# Binder positions facing the DUF6678 family protein from Dickeya

The binder covers a patch of the target made from strand residues, the loops beside them and a short stretch of helix. Aromatic rings sit there among small polar groups, exposed backbone and several acidic side chains, so the patch offers both greasy and polar partners. The target is a DUF6678 family protein from Dickeya, and the sequence shown may be one domain of it. The binder is a small helical protein of 94 residues.

Nothing here was measured in a laboratory: the structures and the binding outcomes are all computed predictions.

Target sequence: MNNTKWNEIRQVMVNMPSPPLWKTTALNGYESAPDGEWFYHFNEGGYSDIQYLDVLTNSPEQHAVIGKILSAIHLPGVETPTGYRIFGYADSASSISYL

Starting binder sequence: QSNEALYASAIRQLDWIIGRRNSKKAKKAIQLVKNLFLAKRDEVISLKSPAEMFSVLENIIEENLAKVKSIDEEGYKAVLKFLKSVKHRLKENQ

Here is the predicted structure of the unmutated complex.
Amino acid sequence: MNNTKWNEIRQVMVNMPSPPLWKTTALNGYESAPDGEWFYHFNEGGYSDIQYLDVLTNSPEQHAVIGKILSAIHLPGVETPTGYRIFGYADSASSISYL
Amino acid sequence: QSNEALYASAIRQLDWIIGRRNSKKAKKAIQLVKNLFLAKRDEVISLKSPAEMFSVLENIIEENLAKVKSIDEEGYKAVLKFLKSVKHRLKENQ
């Protein structure tokens, strides 16, 4: 996924009154702790090594709002039991799921 | 936001920067900064304001940039980017 898409996610979340927690898994397997800091932390070190982002929703209302926002950006990802997973890289070359 | 909360946020940022590196030397260079912050934790969170705290943290990084560079160039570049975020936090709290 390109840097423009990552920056769109960041800007939306920074401007949100009650943004969700997030966590990332890097290509080297490093998994961040859940974090609420979208401005200082999310873009630190760039985006090129993000395997996937987990956006963690904790209510049906937040889940619906976040789903609409992420779908409007047109992101490669899936809905999960805890929120949404946004892919930095595809696991398979055969298809890419979009929100 | 308290000094303690803002300090903890800066430490989590360093943990993330370290964890994403593949190079042991890059991790070591960035870990130097984290260790200096940890040594000053109680002092900096007790300061009057977040601006005063981030001013001290900025100075710790700047005083040690040559040492960080001598350990590893990739780690040094990461520390320079982190320093920019500390300077931004300082401005936001003045």

On the target, Trp22, Thr24 and Ala26 lie in strands, His41 and Phe42 in a helix, and Asn28, Tyr30, Ser32, Glu37, Phe39, Tyr40, Glu44 and Asp49 in loops. The binder meets them with helix 1, the loop after it, and helix 4. Each step below is compared with the parent sequence, the best design up to that point.

## Step 1: p.Gln13Leu + p.Asn22Lys

In the parent sequence, binder Gln13 hydrogen-bonds through its side chain to the backbone of target Tyr40 and to Glu44, and lies against His41. Binder Asn22, in the loop after helix 1, hydrogen-bonds to target Asn28. Both change.

Put simply, p.Gln13Leu + p.Asn22Lys is predicted to make this binder stick to the target less tightly. The parent sequence stays. The modelled placement is too uncertain to read new contacts. One likely factor is that leucine's side chain cannot hydrogen-bond as glutamine's does, but the two mutations are not separated.

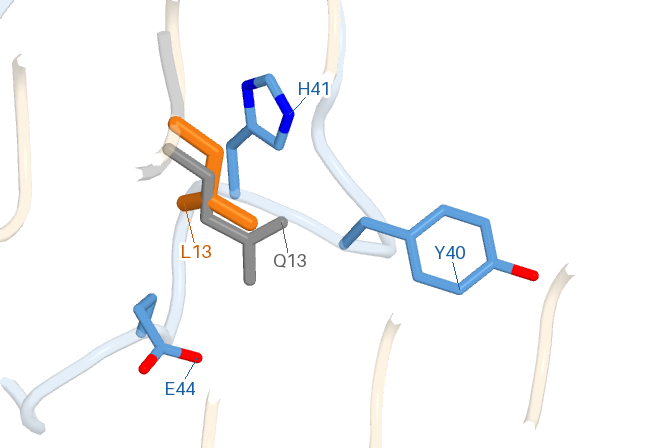
Close-up of p.Gln13Leu, with the old side chain in gray, the new one in orange and target residues Tyr40, His41 and Glu44 in blue. Here and below, any dashes link polar atoms that lie close in one sampled model; a bond that most other predictions lack is treated as absent in the text.

## Step 2: p.Trp16Tyr

Binder Trp16, in the middle of helix 1, rests against target Tyr30 and Glu44. The mutation swaps one aromatic side chain for a smaller one with a hydroxyl.

The binder carrying p.Trp16Tyr is predicted to outperform the parent sequence by a wide margin, and becomes the new parent sequence. Tyr16 now lies against target Trp22, Tyr30 and Ser32 and hydrogen-bonds to Thr24. Binder Arg20 also gains contact with Tyr30 and Asp49. Tyrosine probably suits this spot because it is both aromatic and polar.

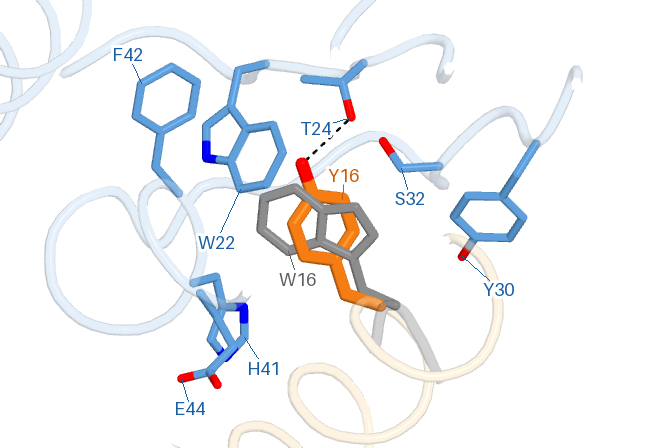
Close-up of p.Trp16Tyr near target residues Trp22, Thr24, Tyr30, Ser32, His41, Phe42 and Glu44.

## Step 3: p.Tyr16Phe + p.Arg21Gln + p.Phe82Glu

Here Tyr16 loses its hydroxyl. Binder Arg21 gives a backbone hydrogen bond to target Asn28, and binder Phe82, in helix 4, comes only marginally near Glu44.

With p.Tyr16Phe + p.Arg21Gln + p.Phe82Glu applied, binding to the target is presumably much reduced, so the parent sequence stays. Phe16 keeps Trp22 and Ser32 but loses Tyr30 and the bond to Thr24. Gln21 loses its bond to Asn28, and Glu82 sits close to Glu44, where two negative charges would be expected to repel. The share of each mutation is unknown.

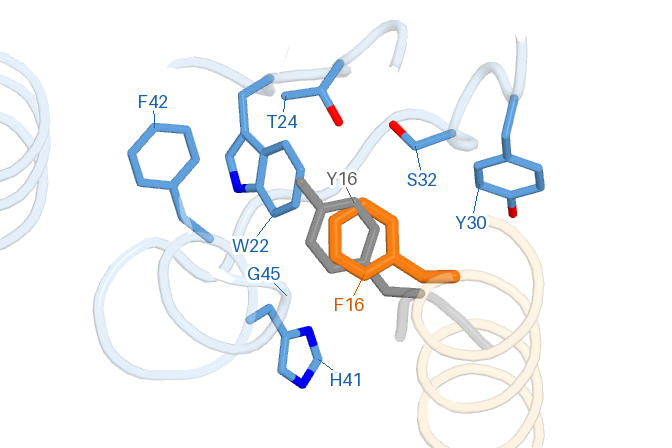
Close-up of p.Tyr16Phe near target residues Trp22, Thr24, Tyr30, Ser32, His41, Phe42 and Gly45.

## Step 4: p.Ser9Glu + p.Arg89Asn

Binder Ser9, near the start of helix 1, hydrogen-bonds to target His41 through both backbone and side chain. Binder Arg89, in helix 4, lies against Tyr40.

The predicted effect of p.Ser9Glu + p.Arg89Asn on binding is strongly negative, and the parent sequence stays. Neither new residue holds a lasting contact with the target, and binder Gln13 also loses Tyr40. Glutamate at 9 may be unwelcome because the target's acidic Glu37 is nearby, though Asn89 could equally contribute.

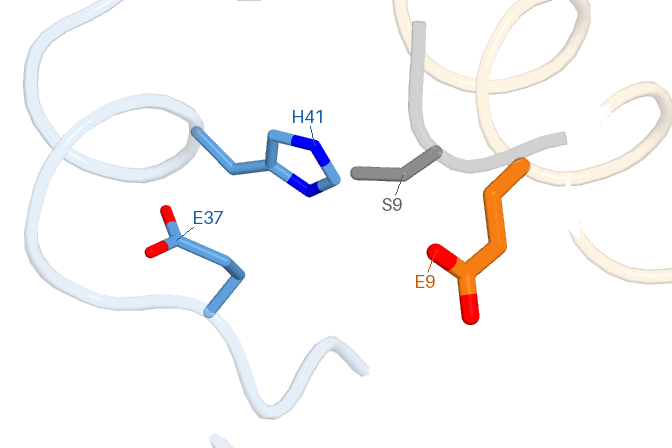
Close-up of p.Ser9Glu near target residues Glu37 and His41.

## Step 5: p.Ser9Asn + p.Phe54Tyr

Ser9 changes again, this time to a neutral amide, with the same two bonds to target His41 at stake. Binder Phe54, in helix 3, has no lasting contact with the target.

Put simply, p.Ser9Asn + p.Phe54Tyr is predicted to make this binder stick to the target far less tightly. The parent sequence stays. Asn9 touches His41 but makes neither hydrogen bond, which may account for part of the loss. Arg89 gains a salt bridge with target Glu37, evidently without rescuing the design, and Tyr54 remains away from the target.

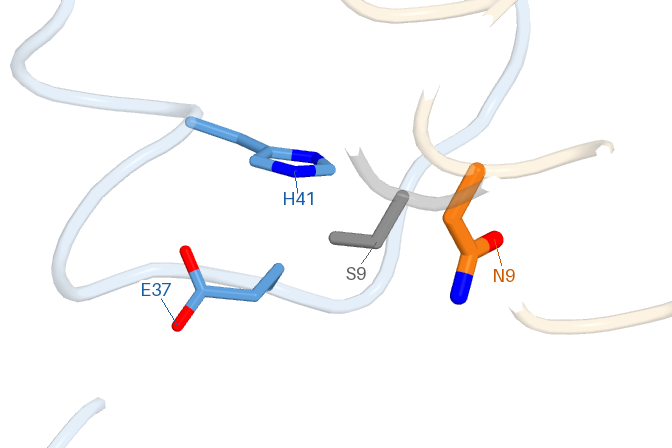
Close-up of p.Ser9Asn near target residues Glu37 and His41.

## Step 6: p.Leu90Lys + p.Asn93Tyr

Both mutations fall near the end of helix 4, at binder residues without lasting contacts to the target.

The binder carrying p.Leu90Lys + p.Asn93Tyr is predicted to outperform the parent sequence, and becomes the new one. Lys90 and Tyr93 still do not touch the target. Elsewhere, binder Ser85 meets Tyr40 and Arg89 pairs with Glu37, while Gln13 loses some of its packing. These contacts do not clearly explain the gain, nor show which mutation matters.

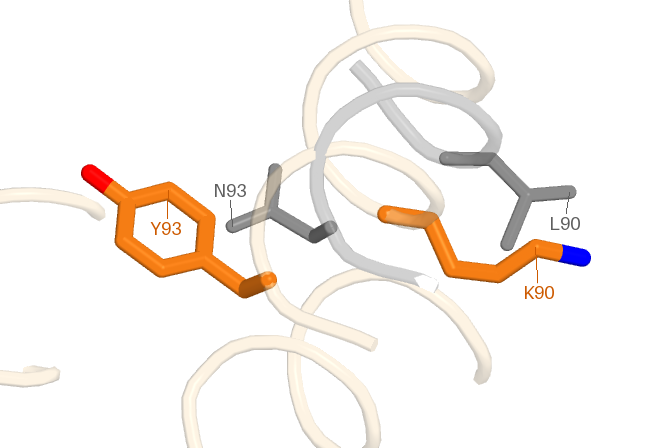
Close-up of p.Leu90Lys and p.Asn93Tyr, with no target residue close enough to be drawn.

## Step 7: p.Ser9Asn

This step tests the asparagine by itself. Ser9 still has its backbone and side-chain hydrogen bonds to target His41.

With p.Ser9Asn applied, binding to the target is presumably much reduced, and the parent sequence stays. Asn9 keeps the backbone bond, but its side chain only rests against His41 instead of bonding to it. That lost polar contact is a plausible reason. Arg20 and Ser85 also lose contacts, with Asp49 and Tyr40 respectively.

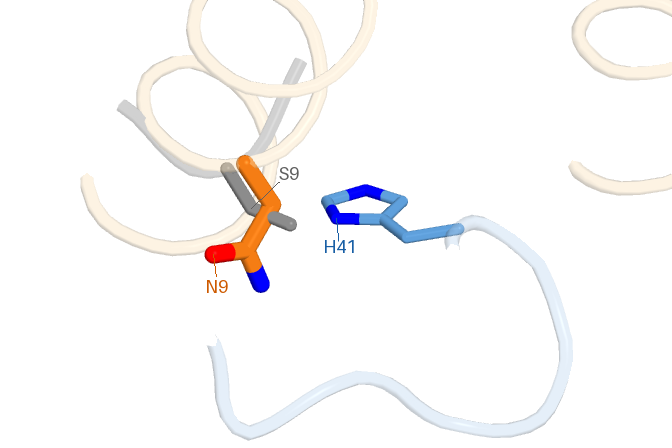
Close-up of p.Ser9Asn near target residue His41.

## Step 8: p.His88Val

Binder His88, in helix 4, lies against target Phe39 and Tyr40 and hydrogen-bonds to Tyr40. Valine is smaller, and its side chain is nonpolar.

The predicted effect of p.His88Val on binding is negative, so the parent sequence stays. Val88 still touches Tyr40 but loses Phe39 and the hydrogen bond, as its size and lack of polarity would suggest. The contacts of Ser85 with Tyr40 and Arg89 with Glu37 disappear too.

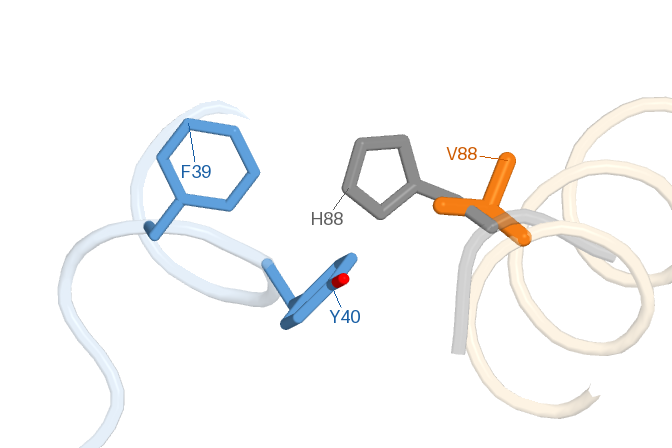
Close-up of p.His88Val near target residues Phe39 and Tyr40.

## Step 9: p.Gln13Tyr + p.Arg89Ser

Gln13 bonds through its side chain to the backbone of target Tyr40 and to Glu44, and touches His41. Arg89 now pairs with Glu37 and lies against Tyr40.

Put simply, p.Gln13Tyr + p.Arg89Ser is predicted to make this binder stick to the target less tightly. The parent sequence stays. Tyr13 keeps both hydrogen bonds and covers more of the target, but Ser89 reaches nothing lastingly, and Ser9 loses both bonds to His41. Serine is short and uncharged, so it cannot replace arginine's salt bridge; whether Tyr13 also harms binding is unclear.

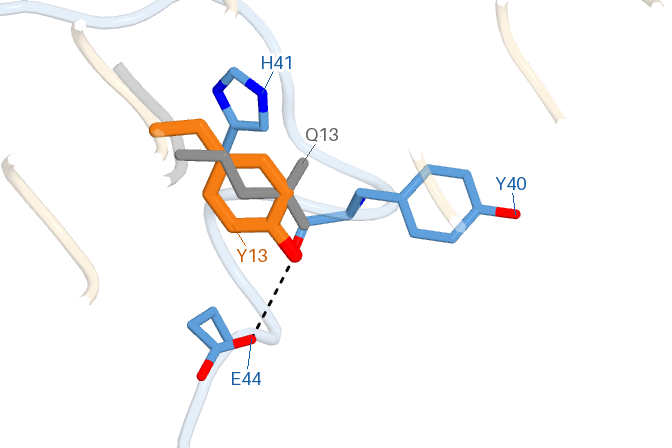
Close-up of p.Gln13Tyr near target residues Tyr40, His41 and Glu44.

## Step 10: p.Ser9Asn + p.Ala10Leu + p.Asp42Asn

Asparagine returns at position 9, where Ser9 bonds twice to target His41. It comes with changes at binder Ala10, in helix 1, and Asp42, in helix 2, neither of which has lasting contact with the target.

The binder carrying p.Ser9Asn + p.Ala10Leu + p.Asp42Asn is predicted to outperform the parent sequence, and replaces it. Asn9 now hydrogen-bonds through its side chain to both Glu37 and His41, and keeps its backbone bond to His41. An amide can serve two polar partners, which may help here. Leu10 and Asn42 do not touch the target, and the contacts do not show why asparagine fares better in their company.

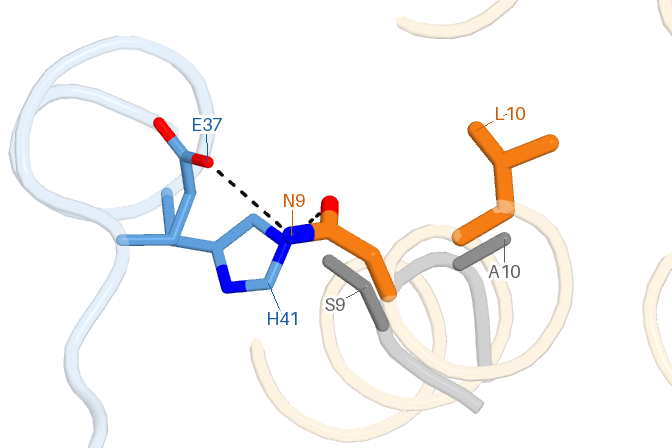
Close-up of p.Ser9Asn and p.Ala10Leu near target residues Glu37 and His41.

## Step 11: p.Tyr16Asn

Tyr16 lies against target Trp22, Tyr30 and Ser32 and hydrogen-bonds to Thr24. Asparagine is polar too, but smaller and not aromatic.

With p.Tyr16Asn applied, binding to the target is presumably much reduced, and the parent sequence stays. Asn16 touches and hydrogen-bonds to Tyr30 but loses Trp22, Ser32 and Thr24. Polarity without an aromatic ring seems insufficient here.

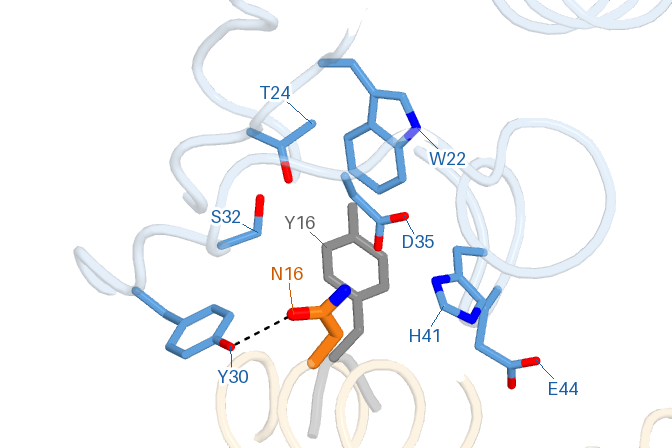
Close-up of p.Tyr16Asn near target residues Trp22, Thr24, Tyr30, Ser32, Asp35, His41 and Glu44.

## Step 12: p.Asn9Ser + p.Tyr16Phe

One mutation returns position 9 to serine, giving up asparagine's bonds to target Glu37 and His41. The other removes the hydroxyl of Tyr16, which bonds to Thr24.

The predicted effect of p.Asn9Ser + p.Tyr16Phe on binding is negative, so the parent sequence stays. Ser9 bonds to His41 but not Glu37. Phe16 touches Trp22, Ser32 and Glu44, without Tyr30 or the Thr24 bond. Fewer polar contacts may explain the result, but the two mutations cannot be told apart.

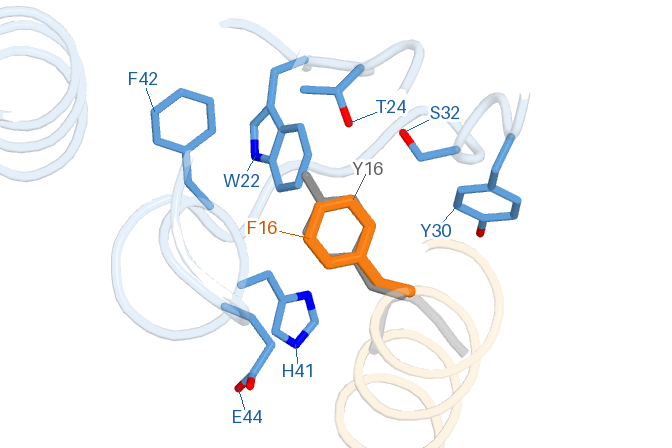
Close-up of p.Tyr16Phe near target residues Trp22, Thr24, Tyr30, Ser32, His41, Phe42 and Glu44.

## Step 13: p.Arg12Tyr + p.Gln13Asn

Binder Arg12 only grazes target His41. Its neighbor Gln13 bonds to the backbone of Tyr40 and to Glu44, and touches Tyr40 and His41.

Put simply, p.Arg12Tyr + p.Gln13Asn is predicted to make this binder stick to the target far less tightly. The parent sequence stays. Asn13 touches His41 and Glu44 but makes neither hydrogen bond, perhaps because it is shorter than glutamine. Tyr12 has only marginal contacts, and its share in the loss is unknown.

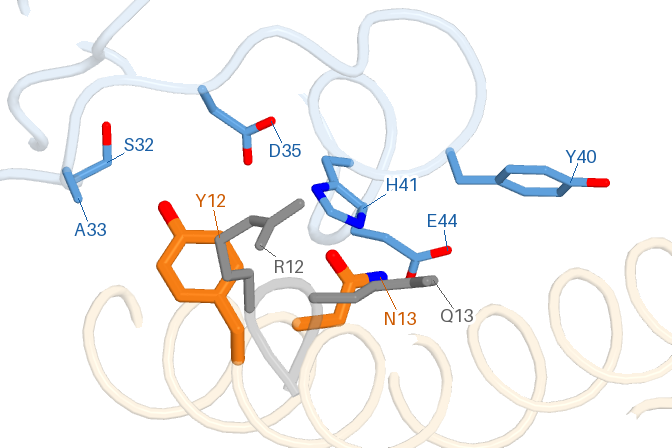
Close-up of p.Gln13Asn and p.Arg12Tyr near target residues Ser32, Ala33, Asp35, Tyr40, His41 and Glu44.

## Step 14: p.Asn9Leu + p.Gln13Asp + p.Tyr16Val

Three contact residues of helix 1 change together: Asn9, bonded to target Glu37 and His41; Gln13, bonded to the Tyr40 backbone and Glu44; and Tyr16, set among Trp22, Thr24, Tyr30 and Ser32.

The binder carrying p.Asn9Leu + p.Gln13Asp + p.Tyr16Val is predicted to underperform the parent sequence by a wide margin, and the parent stays. The model gives no dependable placement, so new contacts cannot be described. Losing polar groups at 9 and 16 may contribute, but no single mutation can be blamed.

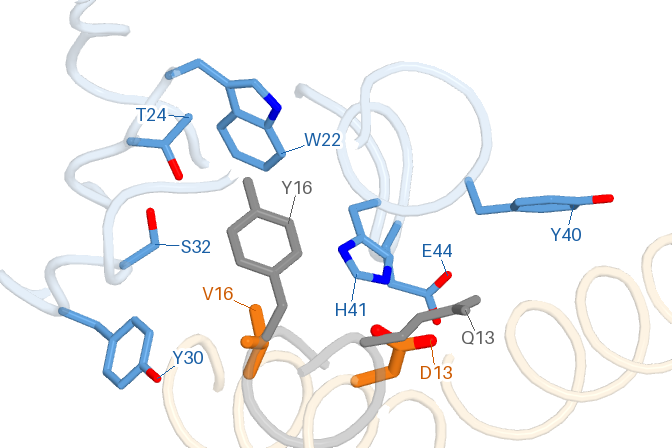
Close-up of p.Tyr16Val and p.Gln13Asp near target residues Trp22, Thr24, Tyr30, Ser32, Tyr40, His41 and Glu44.

## Step 15: p.Gln13Phe

Gln13 changes alone, trading its bonds to the Tyr40 backbone and Glu44 for an aromatic ring.

With p.Gln13Phe applied, binding to the target is presumably much reduced, so the parent sequence stays. Phe13 touches His41 and Glu44 but cannot hydrogen-bond through its side chain, a likely reason for the loss. Asn9 also loses its bonds to Glu37 and His41.

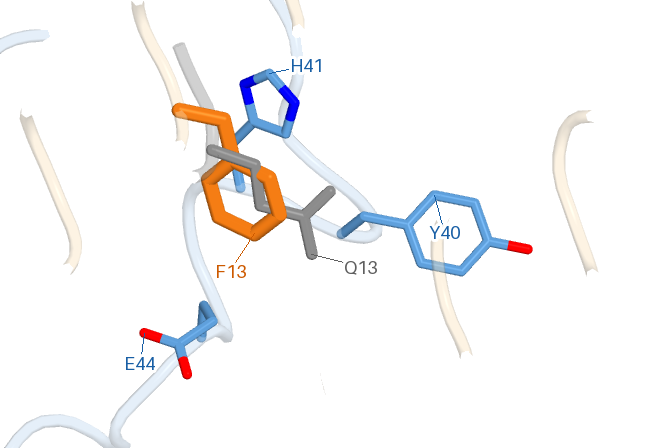
Close-up of p.Gln13Phe near target residues Tyr40, His41 and Glu44.

## Step 16: p.Gly19His + p.Arg21His

Binder Gly19, at the end of helix 1, and Arg21, in the loop, each give a backbone hydrogen bond to target Asn28.

The predicted effect of p.Gly19His + p.Arg21His on binding is strongly negative, and the parent sequence stays. His19 keeps its backbone bond and touches Tyr30, but His21 loses its own, and Asn9 loses all its hydrogen bonds. The bulk added at glycine may disturb the fit, though the mutations are not separated.

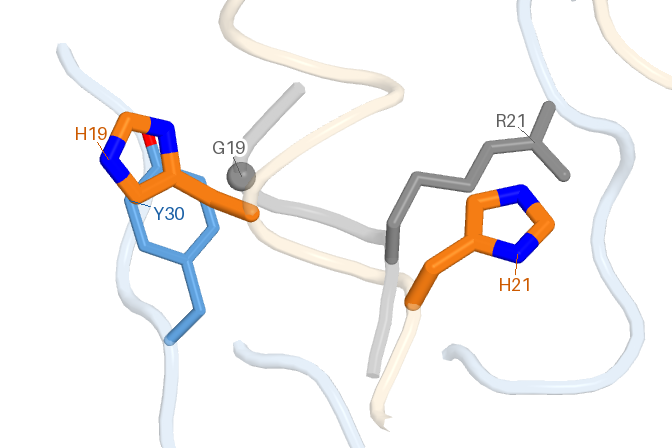
Close-up of p.Gly19His and p.Arg21His near target residue Tyr30.

## Step 17: p.Asp15Phe

Binder Asp15, in helix 1, makes only marginal contact with target Tyr30. The mutation replaces a small acidic side chain with a large nonpolar one.

Put simply, p.Asp15Phe is predicted to make this binder stick to the target far less tightly. The parent sequence stays. Phe15 has the same marginal contact, so position 15 itself does not explain the drop. Nearby, Asn9 loses Glu37, and Gln13 loses its contacts with Tyr40, perhaps because the larger side chain shifts the fit.

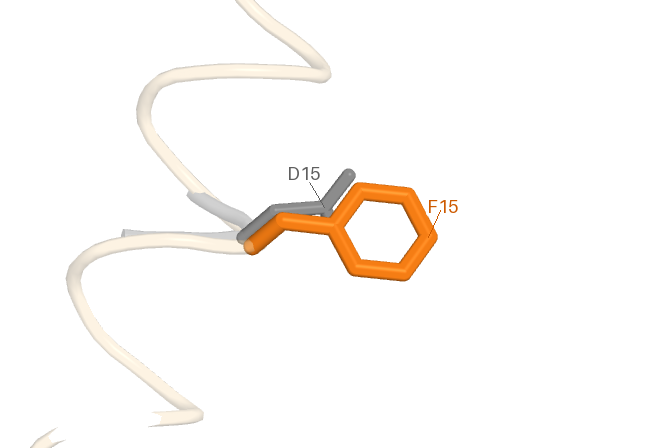
Close-up of p.Asp15Phe, with no target residue close enough to be drawn.

## Step 18: p.Arg41Lys + p.Lys91Arg

Binder Arg41, in helix 2, and Lys91, in helix 4, have no lasting contact with the target. Each is exchanged for the other common basic residue.

The binder carrying p.Arg41Lys + p.Lys91Arg is predicted to roughly match the parent sequence, which stays in place. No contact appears or disappears. Keeping the positive charge at positions away from the target plausibly leaves binding unchanged.

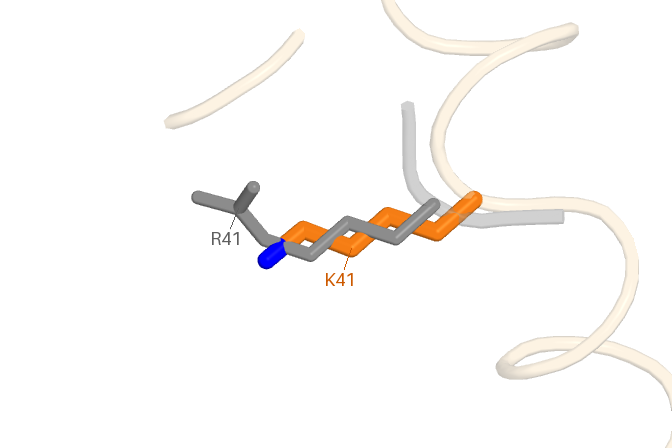
Close-up of p.Arg41Lys, with no target residue close enough to be drawn.

## Step 19: p.Asn9Ser + p.Leu10Ala + p.Tyr16Trp

All three positions return to their starting residues. Asn9 bonds to target Glu37 and His41, Leu10 touches nothing on the target, and Tyr16 bonds to Thr24 among Trp22, Tyr30 and Ser32.

With p.Asn9Ser + p.Leu10Ala + p.Tyr16Trp applied, binding to the target is presumably much reduced, and the parent sequence stays. Trp16 touches Trp22, Tyr30, His41, Phe42 and Glu44, yet makes no bond to Thr24; Ser9 no longer reaches Glu37. Those lost polar contacts may outweigh the wider coverage, but the mutations are not separated.

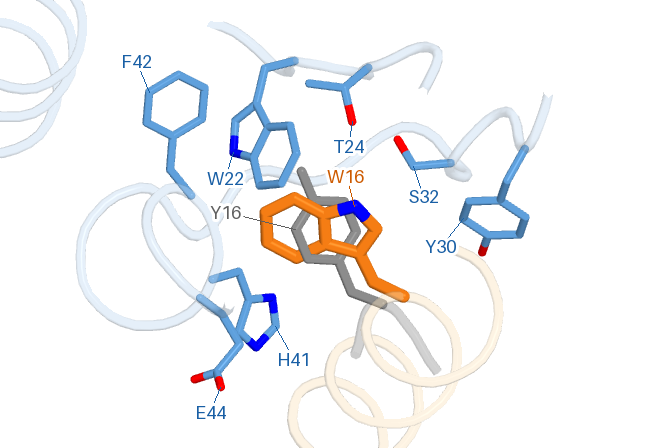
Close-up of p.Tyr16Trp near target residues Trp22, Thr24, Tyr30, Ser32, His41, Phe42 and Glu44.

## The best design

The best design is the parent sequence set at step 10. It carries p.Ser9Asn, p.Ala10Leu, p.Trp16Tyr, p.Asp42Asn, p.Leu90Lys and p.Asn93Tyr, and is predicted to bind far better than the starting design.

Final binder sequence: QSNEALYANLIRQLDYIIGRRNSKKAKKAIQLVKNLFLAKRNEVISLKSPAEMFSVLENIIEENLAKVKSIDEEGYKAVLKFLKSVKHRKKEYQ

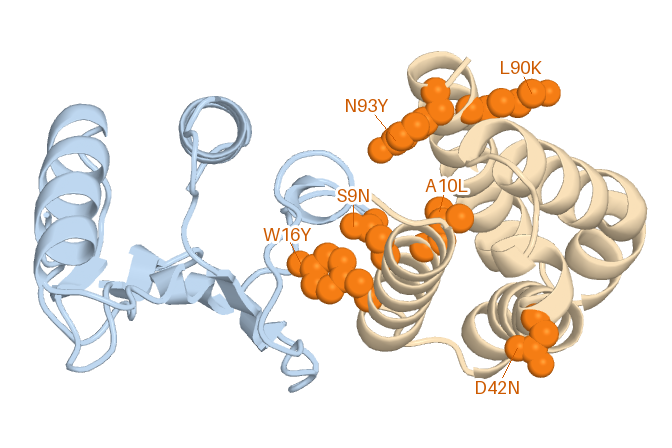
The whole final complex, with the target in pale blue, the binder in pale orange and the side chains that differ from the start as orange spheres.

## What this target wants from a binder

The predictions favor a helix 1 that is polar at 9 and 13 and both aromatic and polar at 16. Position 16 gives the clearest lesson: tyrosine beats tryptophan when changed alone, and asparagine alone is much worse. Phenylalanine and valine also lose, though only in combinations.

Position 13 favors glutamine, which reaches the Tyr40 backbone and Glu44. Phenylalanine alone costs a lot; leucine, tyrosine, asparagine and aspartate all lose alongside other mutations. Position 9 favors a side chain that bonds to His41, but asparagine helps only together with Leu10 and Asn42, and hurts alone.

At the end of helix 1, the predictions favor keeping the backbone bonds to Asn28 and avoiding bulk at Gly19, a tentative point since 19 and 21 change together. Arg20, which forms a salt bridge with Asp49, is never varied. In helix 4, His88 is preferred to valine, and losing Arg89 goes with weaker predicted binding, though never in isolation.

Large nonpolar side chains at 13 and 15 are best avoided, as is extra negative charge near Glu37 and Glu44, though the charge effect is less certain. Residues away from the interface can still matter: the pair at 90 and 93 helps without touching the target, for reasons the contacts do not reveal.